The target was a bacterial DUF2442 domain-containing protein.

Target sequence: MNPRVKAVKARDDYKLEITFSNGEVGMYDCSPLLNFGVFTELKDKIYFQQARAAHGTVVWPHEQDICPDTSYLDSVKIKKSPNKSLQRTGTKSRASTEFCRSAK

Starting nanobody, numbered sequentially: EVQLVESGGGLVQAGGSLRLSCAASGSISGKNTMGWYRQAPGKQRVVVASIFFSGMILYSNSVKGRFTISRDNAKNTVYLQMNSLKPEDTAVYYCWLHFPTGEDYWGQGTQVTVSS

Structure prediction before any mutation:
Amino acid sequence: MNPRVKAVKARDDYKLEITFSNGEVGMYDCSPLLNFGVFTELKDKIYFQQARAAHGTVVWPHEQDICPDTSYLDSVKIKKSPNKSLQRTGTKSRASTEFCRSAK
Amino acid sequence: EVQLVESGGGLVQAGGSLRLSCAASGSISGKNTMGWYRQAPGKQRVVVASIFFSGMILYSNSVKGRFTISRDNAKNTVYLQMNSLKPEDTAVYYCWLHFPTGEDYWGQGTQVTVSS
């Protein structure tokens, strides 16, 4: 079971710094998404900066989201937090994961 | 340092099929995204499909349902199965490899021509 997104910080270069429920911190590169469908709106850097953690993943105001599993699997690990309390909160939000992965 | 070699292009009648392949060689380590772009005569290069290291797939709207992208991570190879081809699919198809550090690599392109 992959860790869930607990917190996100958008960077200026279309990358997300993601803190996962297991304490790991990863860098997720959104650049490959920017030319596809609903993700083309992310090219606006002011809009991109509005990324937030919700439902165990990253979401934007107009309902773009990243599949929770791929947010973890395609992130490059940059550090691991030793704080165990971060690991408890993300694993309980499975409903949003199913909406992302079950369709395809 | 990274080289991409496309194959499988050619001439085909409308409604036909082609399968493109692209093998990446050289210094390939870590997570990456592979994909296909195409450039029709006199137009800008546009995205066709991408596949993430995890296997997540994205298609442009113009090819959904007709094209299938896949990859073999052990061989660093990406494939594009193109079915129900239309004359508007005529283009040079480019293989693309993207690293999360921002580096992009492109193949030399392979011509796909769809006759009516």
């Amino acid at each position: 079971m992959n860790p869930r997104v607990k917190a996100v910080k958008a960077r200026d270069d279309y990358k997300l710094e993601i803190t996962f429920s297991n304490g790991e911190v990863g860098m997720y590169d959104c650049s490959p998404l920017l030319n596809f469908g609903v993700f083309t709106e992310l090219k606006d850097k002011i809009y991109f900066q509005q990324a937030r953690a919700a439902h165990g993943t990253v979401v934007w105001p107009h309902e773009q989201d990243i599949c929770p599993d791929t947010s973890y699997l395609d992130s490059v690990k940059i550090k691991k937090s030793p704080n165990k309390s971060l690991q408890r909160t993300g694993t309980k939000s499975r409903a949003s994961t199913e909406f992302c992965r079950s369709a395809k | 340092e990274v080289q991409l070699v496309e194959s499988g292009g050619g001439l085909v009648q409308a409604g036909g099929s082609l399968r493109l392949s692209c093998a990446a060689s050289g210094s390939i380590s870590g997570k990456n995204t592979m994909g296909w772009y195409r450039q029709a005569p006199g137009k800008q290069r546009v995205v066709v499909a991408s596949i993430f290291f995890s296997g997540m797939i994205l298609y442009s709207n113009s090819v959904k349902g007709r094209f299938t992208i896949s990859r073999d991570n052990a061989k660093n190879t990406v494939y594009l199965q193109m079915n129900s081809l239309k004359p508007e699919d005529t283009a040079v198809y480019y293989c693309w490899l993207h690293f999360p550090t921002g580096e992009d690599y492109w193949g030399q392109g392979t011509q796909v021509t769809v006759s009516s």

All structures were computed, and each effect came from comparing predicted interfaces rather than from measurement.

The first candidate, F53→Y in CDR2, brought no predicted gain or loss in binding and was not carried forward. Both rings only grazed target D74, and the added hydroxyl found no partner on the target.

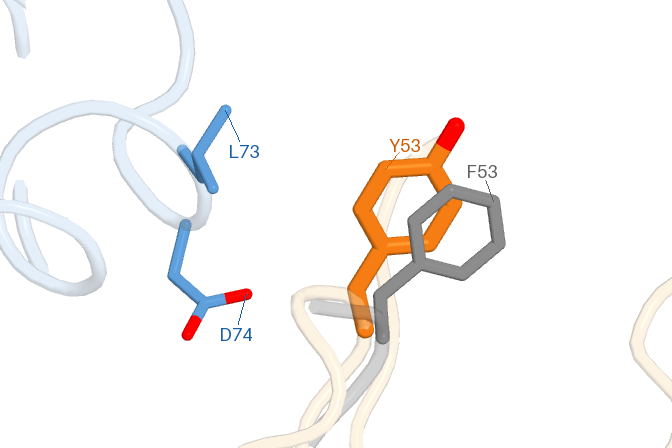
F53→Y beside target L73 and D74, with the old side chain gray, the new one orange and target residues blue. The close-ups each come from a single predicted structure, whose polar contacts are dashed; the description keeps to bonds found in a majority of the models.

The P100→H candidate, in CDR3, was predicted to bind more strongly and became the current lead. Proline had touched target V76 and made a backbone hydrogen bond to target K15. Histidine instead lay against target D74 and hydrogen-bonded to its backbone, something proline's side chain cannot do. Binder T101 took over the V76 contact, so the old packing was replaced rather than simply lost.

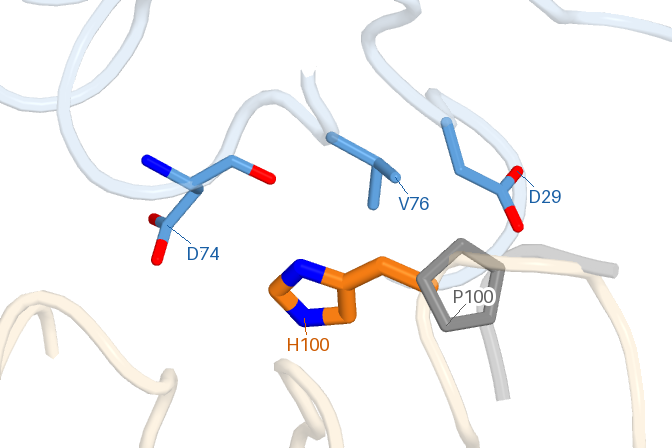
P100→H with target D29, D74 and V76.

Our model suggested that K31→V + G55→N, in CDR1 and CDR2, greatly hindered recognition, so the lead stood. Lysine had hydrogen-bonded to the backbone of target L73 and S75 and packed along L73 to S75. Neither new residue held a steady contact, the pose shifted, and binder H100 lost target D74. Short, nonpolar valine cannot replace lysine's bonds, though the asparagine may share the blame.

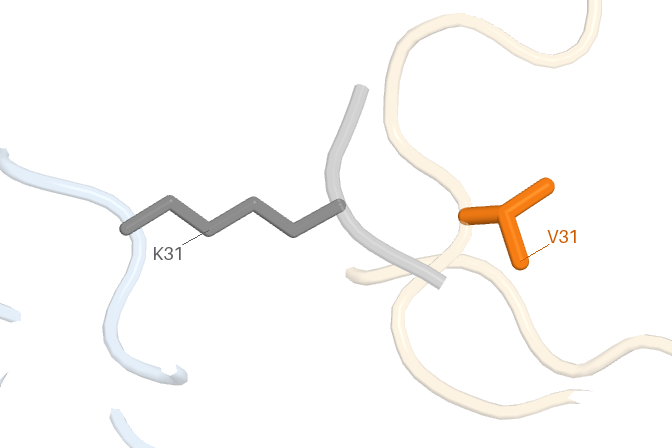
K31→V, with the old binder laid onto the new pose and no target residue near enough to draw.

The predicted effect of G55→P + H98→Y, in CDR2 and CDR3, was strongly negative, and both swaps were dropped. Histidine had hydrogen-bonded to target D29 and S31 while resting on P32, whereas glycine had only brushed the target. The candidate had no reliable pose. Tyrosine may have been too long for that polar site, but the two swaps could not be separated.

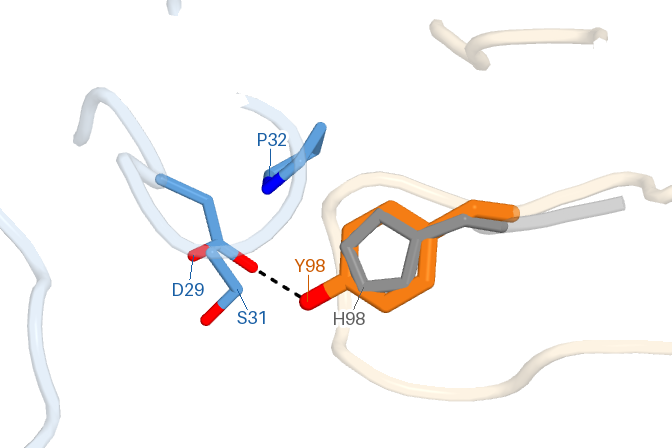
H98→Y with target D29, S31 and P32.

With F52→W in CDR2, predicted binding improved, and this candidate became the current lead. Tryptophan kept phenylalanine's contacts with target P32, L33 and D74 and also reached Y28. Its broader ring probably covered this largely hydrophobic patch more fully.

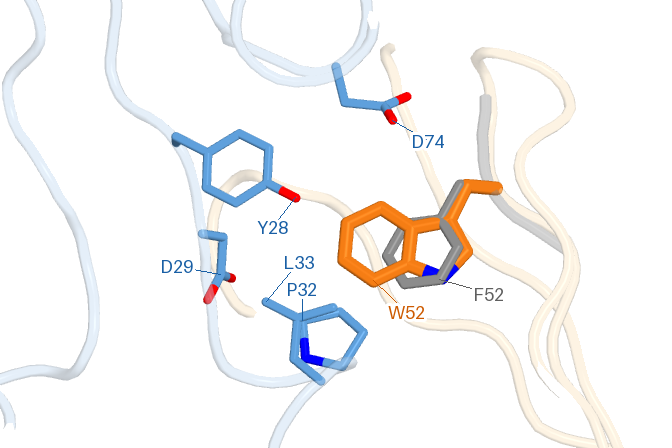
F52→W among target Y28, D29, P32, L33 and D74.

Swapping S29→D in CDR1 was expected to compromise binding, so serine stayed. Neither residue held a steady contact with the target, and the contacts did not explain the loss.

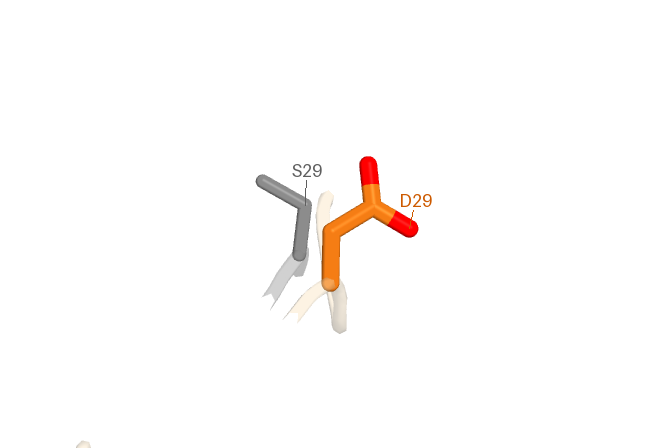
S29→D, with no target residue near enough to draw.

The L58→W candidate, in CDR2, was dropped because it was predicted to bind far worse. Leucine had packed against target F36, but with tryptophan the model found no dependable pose. The bulky double ring may not have fitted the space leucine occupied.

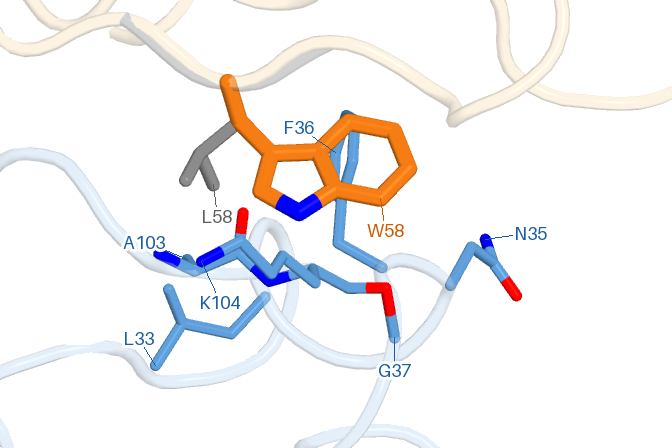
L58→W laid onto the earlier design's pose, near target L33, N35 and F36.

The F99→L candidate, in CDR3, was predicted to bind much less strongly and was set aside. Both residues merely skimmed target D29. Binder H98 gained packing against that aspartate, and binder S54 lost target T70. These small changes hardly explained so large a loss, though the ring may have helped shape the loop.

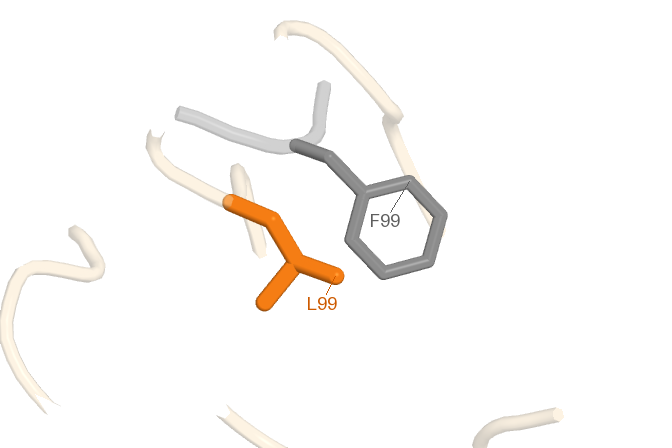
F99→L, with no target residue near enough to draw.

The model indicated that L58→F in CDR2 severely hindered recognition, leaving the lead unchanged. Phenylalanine still met target F36, but the pose shifted. Binder Y37 lost its hydrogen bond to target N35, and binder K31 and S54 lost packing against target S75 and T70, respectively. Together with the tryptophan result, this suggested that aromatic bulk fitted poorly here.

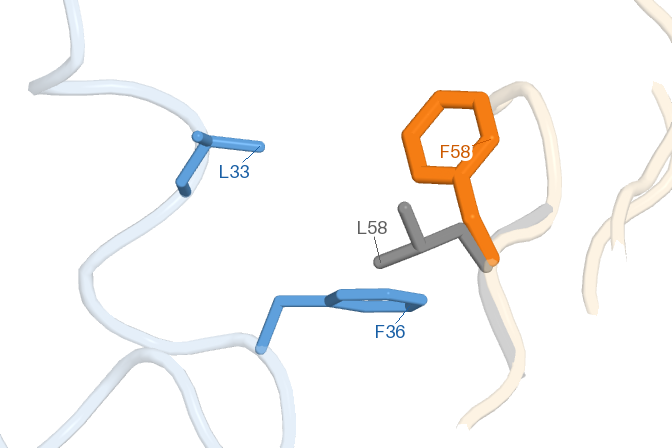
L58→F near target L33 and F36, with the old binder laid onto the new pose.

The computed effect of I28→L + S50→G, in CDR1 and CDR2, was positive, and both swaps entered the current lead. Position 28 made no steady target contact before or after. Serine had packed against target F36, which glycine hardly reached, and binder W52 now contacted F36 while giving up target Y28. Removing the serine side chain may have let the two rings meet, but neither swap was tested alone.

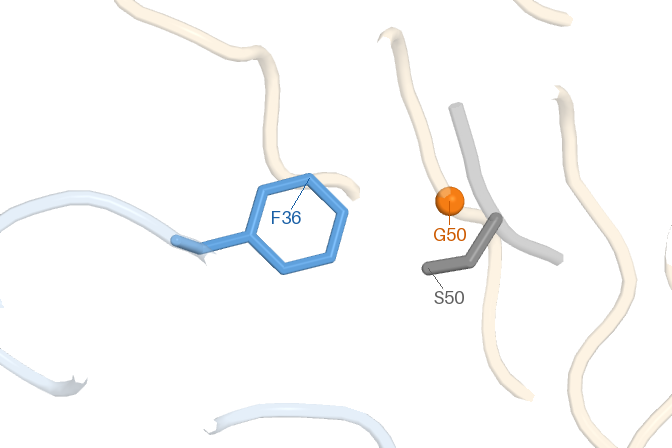
S50→G beside target F36.

With S54→Q + G55→F in CDR2, predicted binding deteriorated sharply, and the lead was retained. Serine had packed against target T70 and L73 and hydrogen-bonded to D74 through both backbone and side chain, while glycine had no steady contact. No trustworthy pose emerged. Either larger residue could have crowded this short turn.

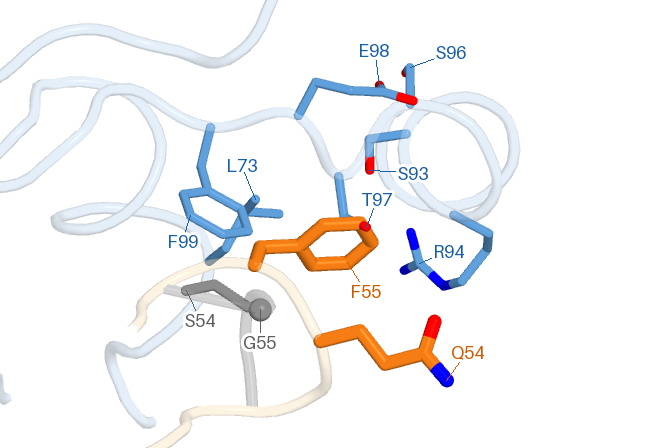
S54→Q + G55→F laid onto the earlier design's pose, near target L73 and residues from S93 to F99.

Making the CDR2 swap W52→S was expected to compromise binding badly, so tryptophan stayed. Serine formed a hydrogen bond to target D74 but surrendered the packing against P32, L33, F36 and D74. Binder M56 and L58 picked up target L33, yet these contacts and one polar bond apparently could not replace a broad ring.

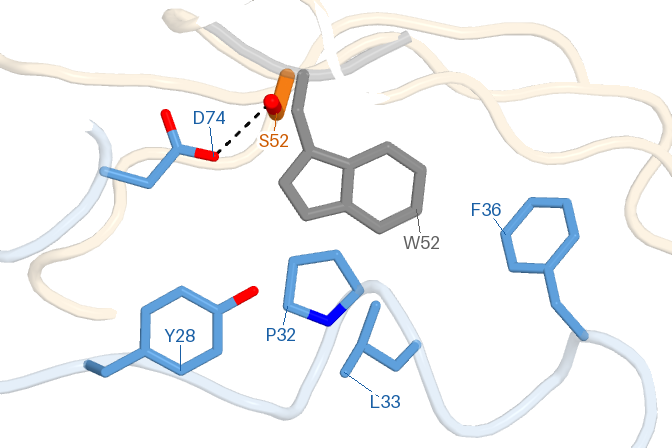
W52→S among target Y28, P32, L33, F36 and D74.

The G50→A + S54→G candidate, both in CDR2, was predicted to bind worse and was discarded. Alanine restored packing against target F36. Glycine at 54 kept the backbone bond to target D74 but lost the side-chain bond and the packing against T70 and L73. Those losses were a plausible cause, although a cost from alanine could not be excluded.

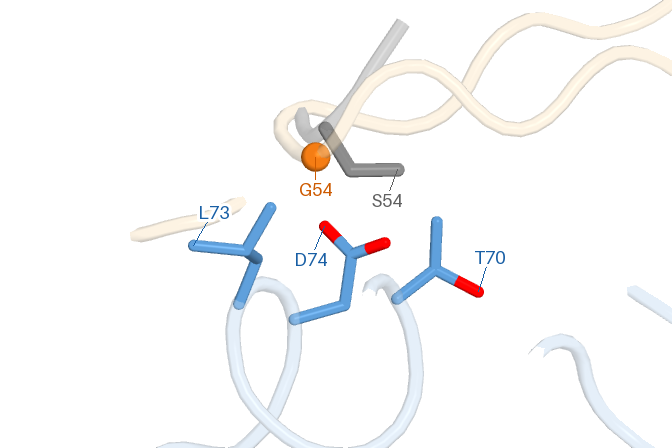
S54→G with target T70, L73 and D74.

The G55→P candidate, now a single CDR2 swap, was expected to bind less strongly and was not kept. Neither residue steadily touched the target, but binder T33 lost its contact with target P32. Proline restricts the backbone, so it may have distorted a turn that relied on glycine's freedom.

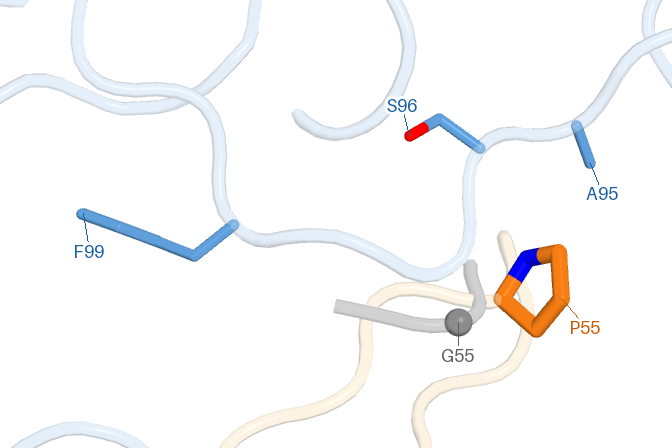
G55→P near target A95, S96 and F99.

Our model suggested that the CDR2 reversion W52→F hindered recognition, and the lead held. Phenylalanine kept target P32 and L33 but missed F36 and D74, while binder T33 and S54 also lost packing. The predicted loss was milder than with serine, consistent with a site that rewarded ring area.

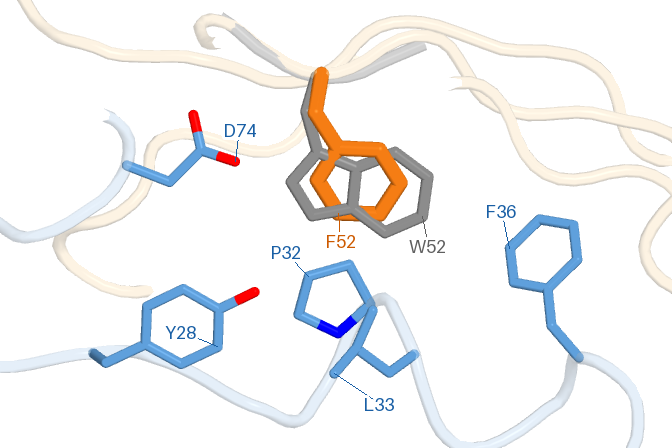
W52→F among target Y28, P32, L33, F36 and D74.

The predicted effect of F53→L in CDR2 was strongly negative, so phenylalanine remained. The ring had only grazed target L73 and D74. Leucine grazed D74 alone, and binder T101 lost target V76. Such light contacts explained little, but the earlier tolerance of tyrosine suggested that an aromatic ring mattered, perhaps to support the loop.

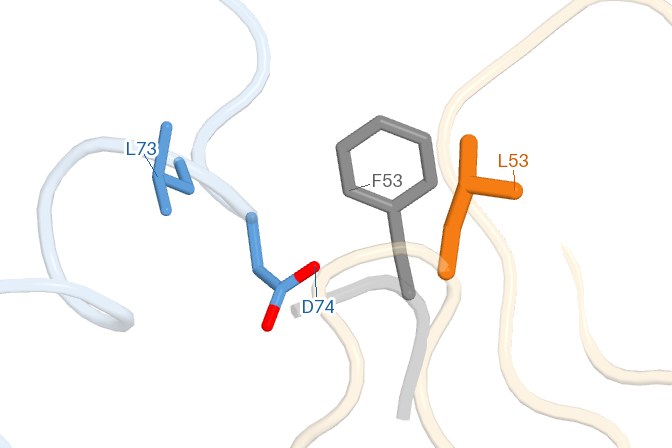
F53→L beside target L73 and D74.

The best design overall carried I28→L + S50→G + F52→W + P100→H. It had a confidently modelled interface and was predicted to bind far better than the starting nanobody.

Final sequence: EVQLVESGGGLVQAGGSLRLSCAASGSLSGKNTMGWYRQAPGKQRVVVAGIWFSGMILYSNSVKGRFTISRDNAKNTVYLQMNSLKPEDTAVYYCWLHFHTGEDYWGQGTQVTVSS

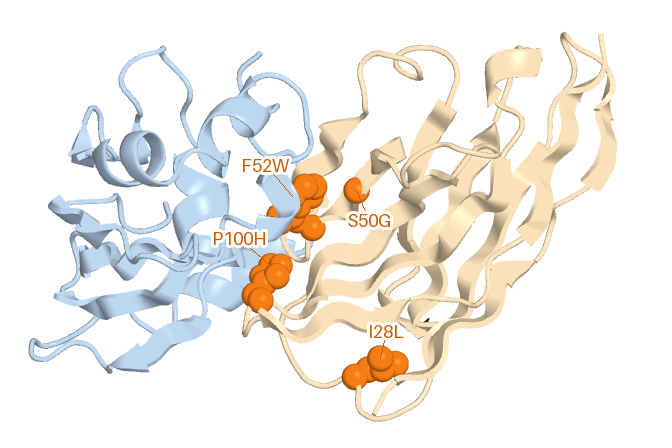
The final complex, with the target pale blue, the binder pale orange and the side chains that differ from the start as orange spheres.

For this target, the predictions favored a binder that covered the hydrophobic patch of P32, L33 and F36 while hydrogen-bonding along L73 to S75. The patch was best served by a broad aromatic at binder position 52, with tryptophan ahead of phenylalanine and far ahead of serine. Beside it, leucine suited position 58, where it met target F36 and F39, and glycine at 50 was favored in combination with L28. Binder T33, V47 and W96 completed this packing but were never varied.

Target D74 was the polar hub. Binder H100 bonded to its backbone, small polar S54 bonded to it twice, and long K31 reached the backbone on either side. Binder H98 added bonds to target D29 and S31. The evidence for retaining K31, S54 and H98 came from their contacts and from paired swaps only. The predictions argued against aromatic bulk at binder position 58, proline at 55, aspartate at 29, and leucine in place of the rings at 53 and 99, even though those rings scarcely touched the target.